Biochemist: This site on a Haemonchus galectin mixes acidic and basic side chains with small hydrophobic patches. How can a nanobody cover those patches while satisfying the polar groups around them? Numbering is sequential along each chain.

Target: MFGGATSSSVEAFNVTTPNEVIVPDFNNGRRLRVVVVPLTTGDRFEINLRTHSETAMHFNPRFDEDTVVFNSTSGGDWQNEERVQMPFHRERVYTIEFVGQYGKIQTLINGVIFHDFNERLPSHEIRAIAMDGAVHIHSVIYV

Starting nanobody: QVQLVESGGGLVQPGRSLRLSCAASGYKLSGSYVAWYRQAPGKQRELVASIGSLGSTKYADSVKGRFTISRDNGKNTVYLQMNSLKPEDTAVYYCNVFSLQYWGQGTQVTVSS

Backbone model:
Amino acid sequence: MFGGATSSSVEAFNVTTPNEVIVPDFNNGRRLRVVVVPLTTGDRFEINLRTHSETAMHFNPRFDEDTVVFNSTSGGDWQNEERVQMPFHRERVYTIEFVGQYGKIQTLINGVIFHDFNERLPSHEIRAIAMDGAVHIHSVIYV
Amino acid sequence: QVQLVESGGGLVQPGRSLRLSCAASGYKLSGSYVAWYRQAPGKQRELVASIGSLGSTKYADSVKGRFTISRDNGKNTVYLQMNSLKPEDTAVYYCNVFSLQYWGQGTQVTVSS
Repeated sequence: MFGGATSSSVEAFNVTTPNEVIVPDFNNGRRLRVVVVPLTTGDRFEINLRTHSETAMHFNPRFDEDTVVFNSTSGGDWQNEERVQMPFHRERVYTIEFVGQYGKIQTLINGVIFHDFNERLPSHEIRAIAMDGAVHIHSVIYV
Repeated sequence: QVQLVESGGGLVQPGRSLRLSCAASGYKLSGSYVAWYRQAPGKQRELVASIGSLGSTKYADSVKGRFTISRDNGKNTVYLQMNSLKPEDTAVYYCNVFSLQYWGQGTQVTVSS
């Protein structure tokens, strides 16, 4: 809804969850920037980079496990998890960026590389991001 | 190959209930953002309810407290339980997955005496 632009740019502010924002033209060196504030309660939040039928990259901070889980789907089934130490504190502002690099999707937090996720599905087929869980989404900008 | 089939619509009297189903084949609804929309004749489609990948829900003000969206991953189906139906709920109801890219064919709900 909020990313209703018809061009190759996206700007959406105060995105209520659950929600999904269309992302055109992924994996061309541009940055998908999501500014978030994790909530005081709730176990988890997620940002999923979606193709038509699959999750190309699942980004899932889990406060209940003190871990960020990365994954993807194939035929709708979850594949192998990649786990990274939780970087988020509740009620703090973070800038999360997703960048399609040749053969991988790079995640940056506050401008610092957090994780490189090797592509399992072609990242140029990513068409949207879905957001849900214990998080306030301040903005989604595709720069 | 992806198919979404809405069902459960019908003609009912005001104050009654209906349960709509959106069954998917060729696509797993678990972990997806799924929304119900409705469209009355001569009007634009409007969002009624949505359910997110972690199970959070959101409702239009006009249906809040009367309608409940839910998901059964075992049946690959999303439901819209519609209670205390009013004539203004008369519309074709559509389910939608992946924002605007996959739509079902719709199921008619008519509320009249």

Structural biologist: Every structure and binding outcome here is computed rather than measured. Each round modifies the template, our best design so far, and is compared with it.

Biochemist: Binder Tyr27 hydrogen-bonds to target Arg50, binder Gly31 has no steady partner, and binder Leu54 lies against target Phe45, Glu46 and Asp132. Does Y27G+G31R+L54Y impair binding?

Structural biologist: Yes, predicted binding is severely impaired. No reliable pose emerges, so contacts cannot tell us which substitution is responsible.

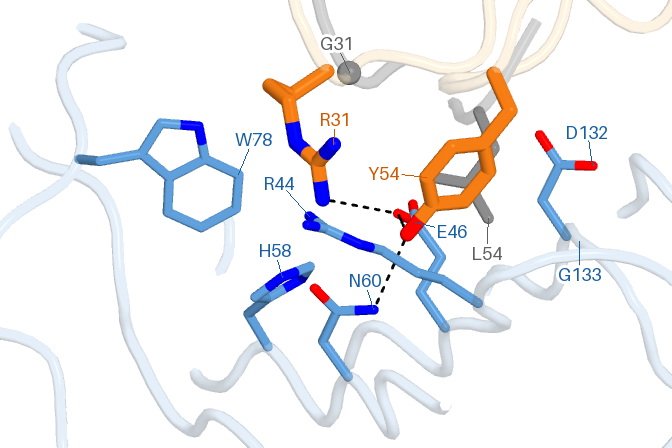
L54Y and G31R, with old side chains gray, new ones orange, and target residues, including Glu46, Trp78 and Asp132, blue. Each close-up shows one of several predicted models, with close polar atoms joined by dashes; the description keeps to bonds found in a majority of the models.

Biochemist: In CDR2, Leu54's backbone and Ser56 hydrogen-bond to target Asp132, and the serine touches target Pro18. Is L54F+S56T worth synthesizing for tighter binding?

Structural biologist: No, it is predicted to bind far worse. Phe54 additionally reaches target Arg44 and Gly133, while Thr56 loses the serine's backbone hydrogen bond. The bulkier pair may shift the loop.

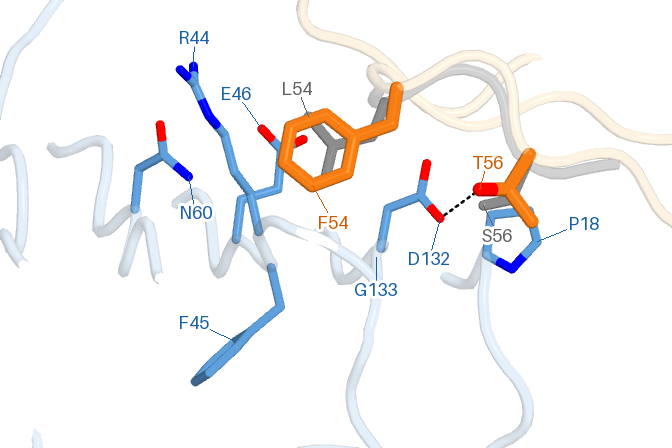
L54F+S56T near target Pro18, Phe45, Glu46 and Asp132.

Biochemist: Binder Tyr33 covers target Pro18, Asn19 and Glu20. Binder Ser53 hydrogen-bonds to target Glu46 and, like binder Gly55, through its backbone to target Asp132. Should I expect Y33H+S53L+G55M to leave binding intact, or change it?

Structural biologist: Expect a large change for the worse. The model cannot place this variant confidently. Losing the serine hydroxyl might contribute, but the effects are entangled.

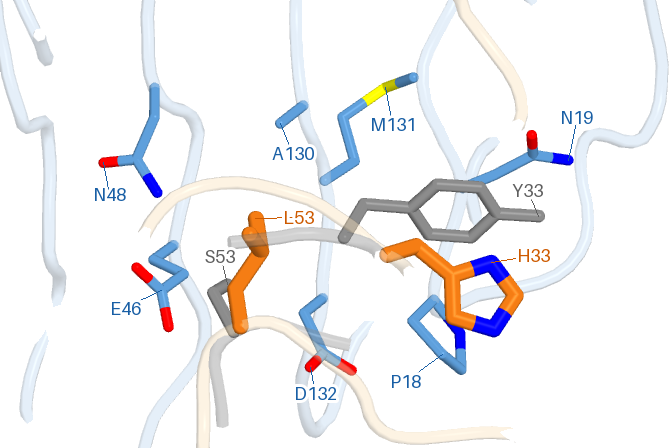
S53L and Y33H near target Pro18, Asn19, Glu46 and Asp132.

Biochemist: Does L54D alone, replacing the leucine against target Phe45, Glu46 and Asp132, impair binding?

Structural biologist: Yes, modelled binding suffers greatly, and no dependable pose remains. Aspartate probably sacrifices hydrophobic packing while putting negative charge beside two target carboxylates.

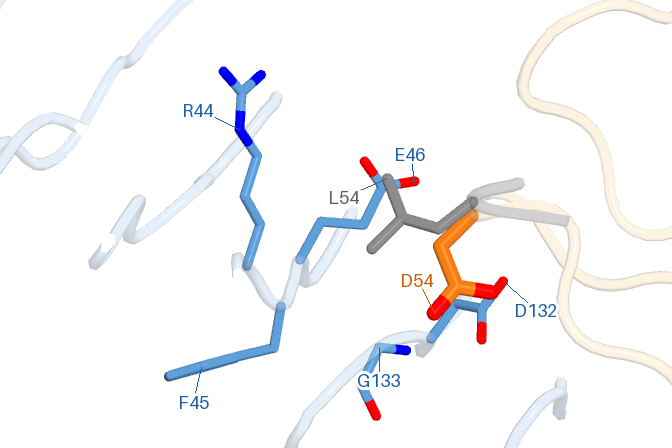
L54D, laid onto the template's pose, near target Phe45, Glu46 and Asp132.

Biochemist: Leu100 in CDR3 makes no lasting target contact. Is L100D worth making?

Structural biologist: Yes, predicted binding improves, and it becomes the template. Asp100 has no steady partner either, so contacts don't explain the gain. An exposed position may simply suit a charged residue.

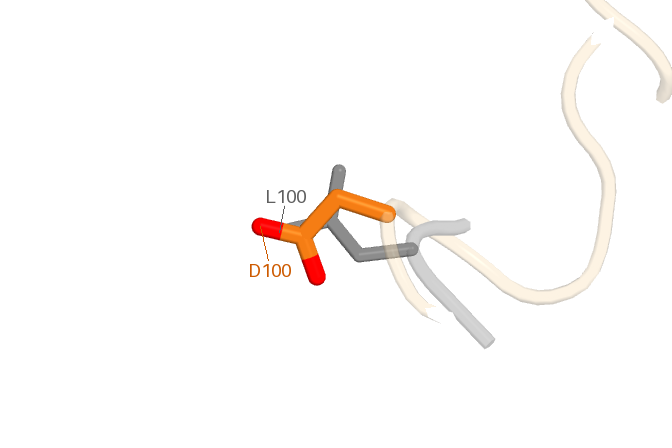
L100D, with no target residue close enough to be drawn.

Biochemist: Binder Gly31 now grazes target Asn48 and Arg50. In CDR3, Ser99 hydrogen-bonds to target Glu20 and touches target Ile22, while Gln101 brushes target His52. Should I expect G31N+S99I+Q101E to change binding?

Structural biologist: Yes, for the better in the prediction, so all three carry forward. Asn31 hydrogen-bonds to the backbone of target Gly76 and meets target Trp78. Ile99 covers target Glu20 through Ile22, and Glu101 rests against target His52. The broader coverage may help, though no substitution earns individual credit.

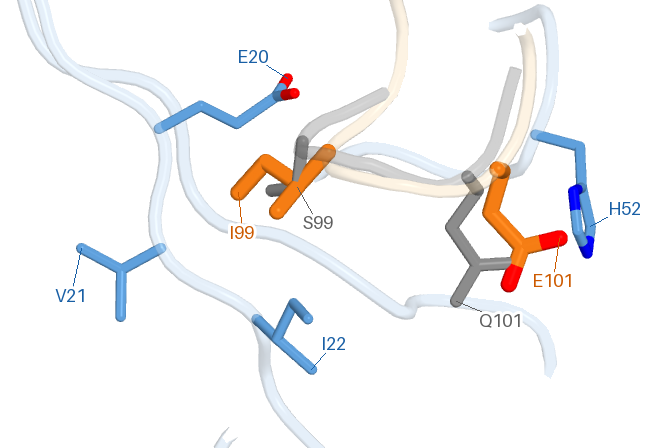
S99I and Q101E near target Glu20, Val21, Ile22 and His52.

Biochemist: Binder Ile99 now lies along that target strand, Glu20 through Ile22. Does I99Q impair binding?

Structural biologist: No, predicted binding is left intact, and the template stays. Gln99 keeps target Ile22 and hydrogen-bonds to target Glu20, perhaps offsetting lost packing.

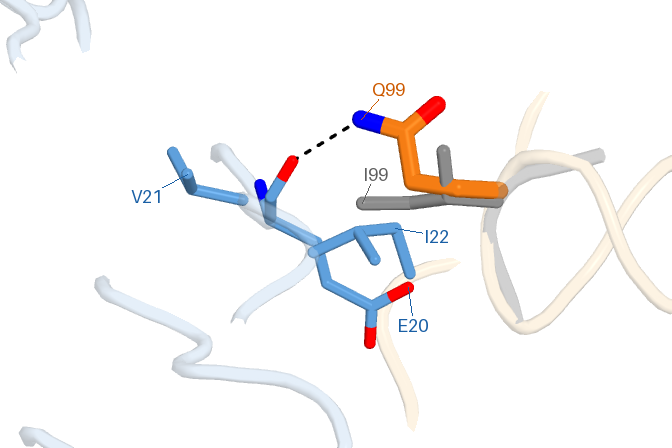
I99Q beside target Glu20, Val21 and Ile22.

Biochemist: Binder Tyr27 engages target Arg50 and Ser53, while binder Leu54 touches target Arg44, Phe45, Glu46 and Asp132. Is Y27P+L54F worth synthesizing?

Structural biologist: No, computed binding is far worse. Pro27 loses the bond to target Arg50. Phe54 adds target Gly133, but binder Ser53 and Gly55 lose their backbone bonds to target Asp132. Both Phe54 variants shed CDR2 hydrogen bonds, suggesting crowding, although neither isolates that substitution.

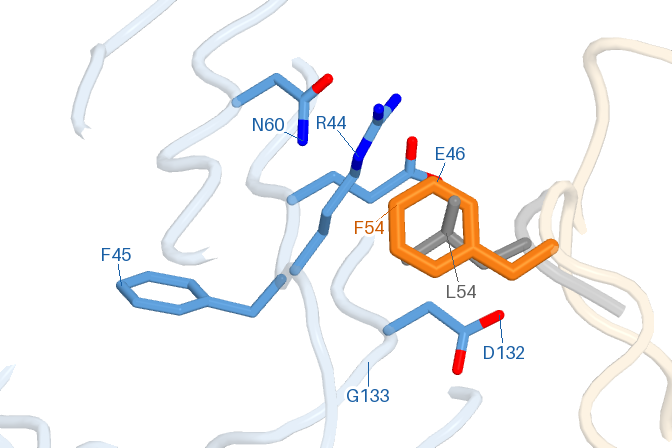
L54F near target Arg44, Phe45, Glu46 and Asp132.

Biochemist: Should I expect I99A, trimming the side chain against target Glu20, Val21 and Ile22, to preserve binding or change it?

Structural biologist: Expect about the same binding, so the template keeps Ile99. Ala99 still touches target Ile22, and both it and binder Phe98 gain backbone bonds to target Glu20, while binder Glu101 leaves target His52. Bulk at 99 seems dispensable.

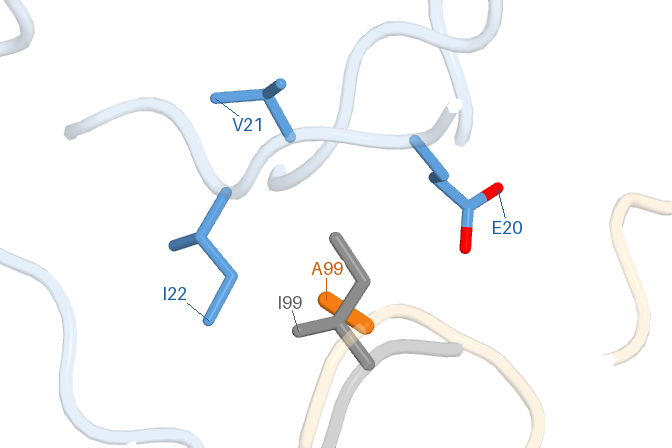
I99A beside target Glu20, Val21 and Ile22.

Biochemist: Binder Asn31 contacts target Gly76 and Trp78, binder Ile99 covers the target's Glu20 strand, and binder Asp100 lacks a partner. Does N31G+I99S+D100G impair binding?

Structural biologist: Yes, predicted binding is impaired. Gly31 only skims the target, though Ser99 hydrogen-bonds to target Glu20 and binder Glu101 trades target His52 for a salt bridge with target Arg127. Given the tolerance at 99, I suspect the changes at 31 or 100.

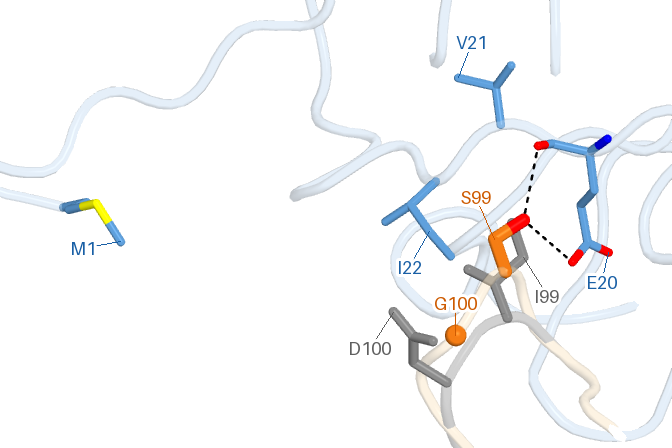
I99S and D100G near target Glu20, Val21 and Ile22.

Biochemist: Binder Gly55 hydrogen-bonds through its backbone to target Asp132. Is G55D worth making for tighter binding?

Structural biologist: Probably not; modelled binding looks unchanged, and the template stands. Asp55 preserves that bond, and its carboxylate presumably points away from the target's.

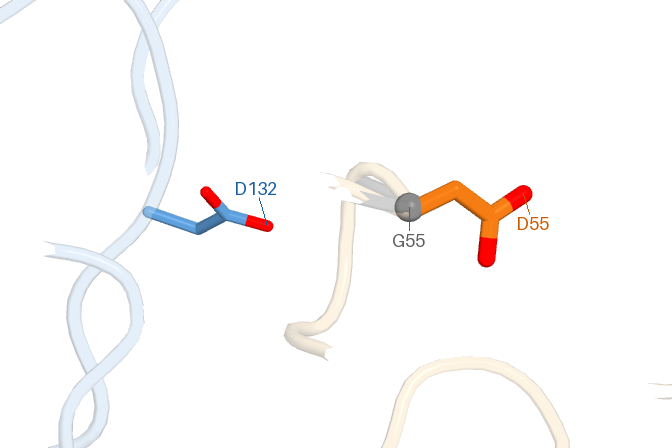
G55D beside target Asp132.

Biochemist: Binder Ile51 just grazes target Pro18, whereas Phe98 in CDR3 nestles among target Arg50, Thr51, His52, Arg127 and Ala128. Should I expect I51D+F98L to change binding?

Structural biologist: Yes, the predicted change is for the worse. Asp51 remains marginal, Leu98 keeps only target Thr51 and His52, and binder Ile99 loses target Val21. New polar contacts with target Thr16 and Arg127 apparently cannot compensate. Losing the ring may matter, or the aspartate may unsettle CDR2.

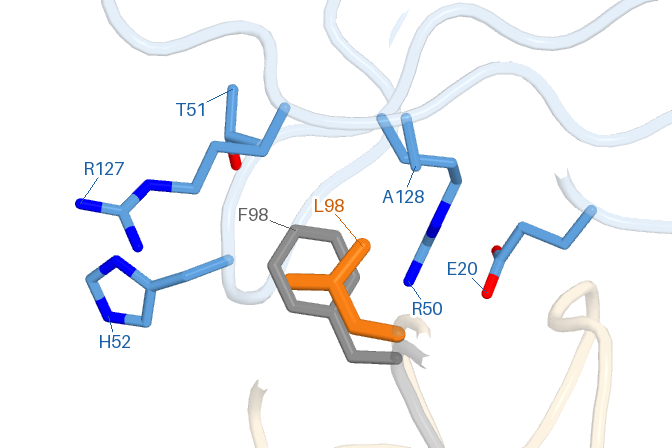
F98L among target Arg50, Thr51, His52, Arg127 and Ala128.

Biochemist: Binder Ser56 touches target Pro18 and hydrogen-bonds to target Asp132, while binder Ile99 spans target Glu20 through Ile22. Does S56N+I99L impair binding?

Structural biologist: No, it improves predicted binding and becomes the template. Asn56 both hydrogen-bonds to and rests against target Asp132. Leu99 keeps the strand contacts, reaches target Ala128 and adds a backbone bond to target Glu20. A closer fit at either position could explain the gain.

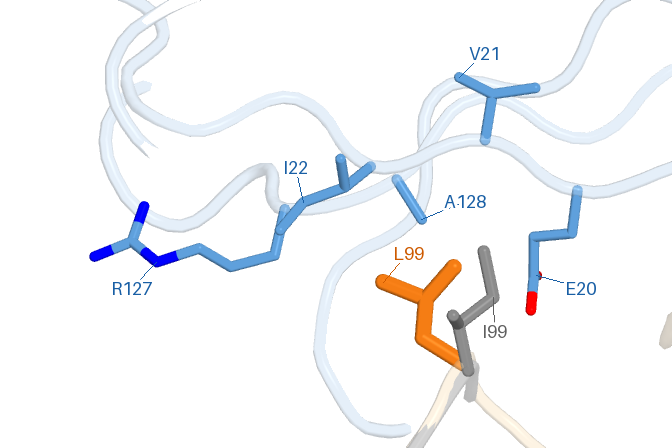
I99L near target Glu20, Val21, Ile22 and Ala128.

Biochemist: Binder Tyr27 and Asn56 hydrogen-bond to target Arg50 and Asp132, respectively. Is Y27F+N56Y worth synthesizing?

Structural biologist: No, it is expected to bind worse. Phe27 still touches target Ser53, and Tyr56 meets target Asp132 and Gly133, but both hydrogen bonds vanish. Binder Asn31, Phe98 and Leu99 also lose contacts. Ring packing seems a poor replacement for those polar interactions.

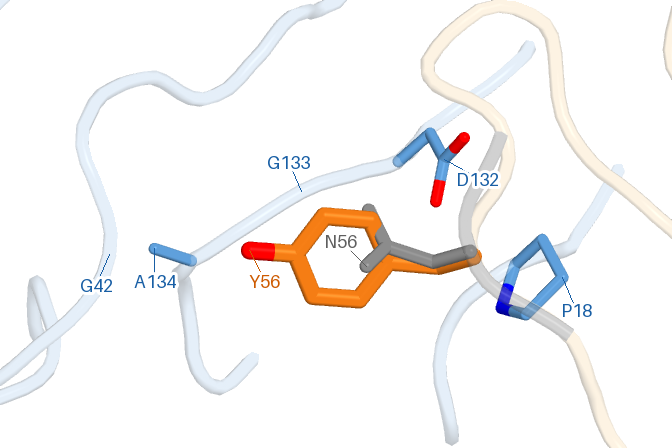
N56Y near target Pro18, Asp132 and Gly133.

Biochemist: Tyr33 in CDR1 lies over target Pro18, Asn19 and Glu20. Should I expect Y33G to leave binding intact, or change it?

Structural biologist: Expect it to become far worse. Gly33 makes no steady contact, and binder Asn31, Gly55 and Lys58 each lose an interaction. The ring probably helps seat neighbouring parts of the interface as well.

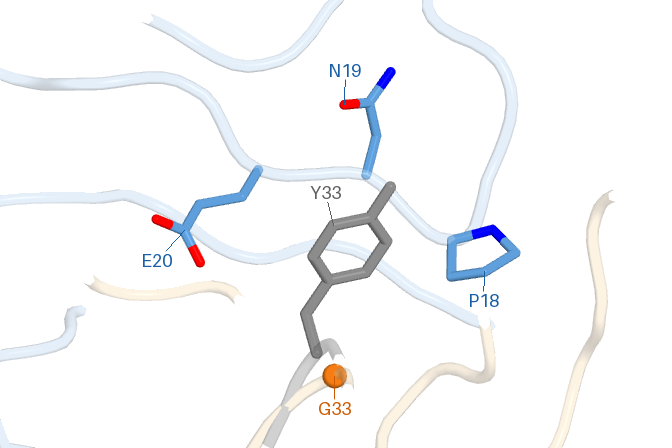
Y33G beside target Pro18, Asn19 and Glu20.

Biochemist: Which design comes out best?

Structural biologist: The one carrying G31N+S56N+S99L+L100D+Q101E relative to the start. Its predicted binding is far better than the original's, and its interface is modelled confidently.

Final nanobody: QVQLVESGGGLVQPGRSLRLSCAASGYKLSNSYVAWYRQAPGKQRELVASIGSLGNTKYADSVKGRFTISRDNGKNTVYLQMNSLKPEDTAVYYCNVFLDEYWGQGTQVTVSS

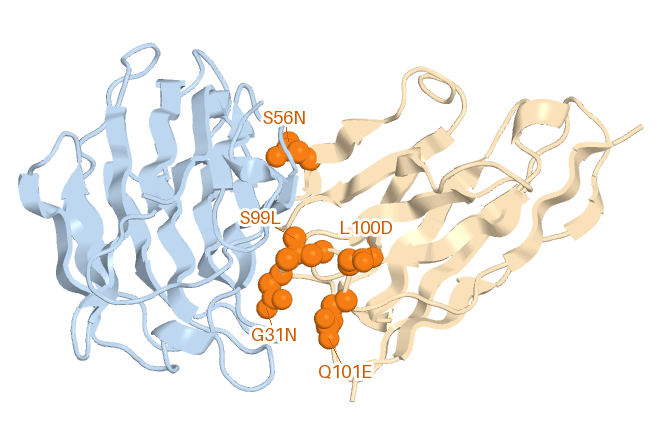
The whole final complex, with the target pale blue, the binder pale orange and side chains that differ from the start as orange spheres.

Biochemist: So what does this target want from a binder?

Structural biologist: Most directly, the predictions favor Tyr33 over target Pro18, a moderately sized hydrophobic Leu54, and aspartate over leucine at binder position 100. Combined substitutions suggest keeping aromatic Phe98 and hydrogen-bonding side chains at binder Tyr27, Asn31, Ser53 and Asn56, facing target Arg50, Gly76, Glu46 and Asp132, respectively.

Binder position 99 is permissive, with leucine in the best design, and position 55 accepts aspartate. The predictions argue against removing the ring at binder position 33, putting acidic or probably aromatic residues at 54, and disturbing CDR2's backbone bonds to target Asp132.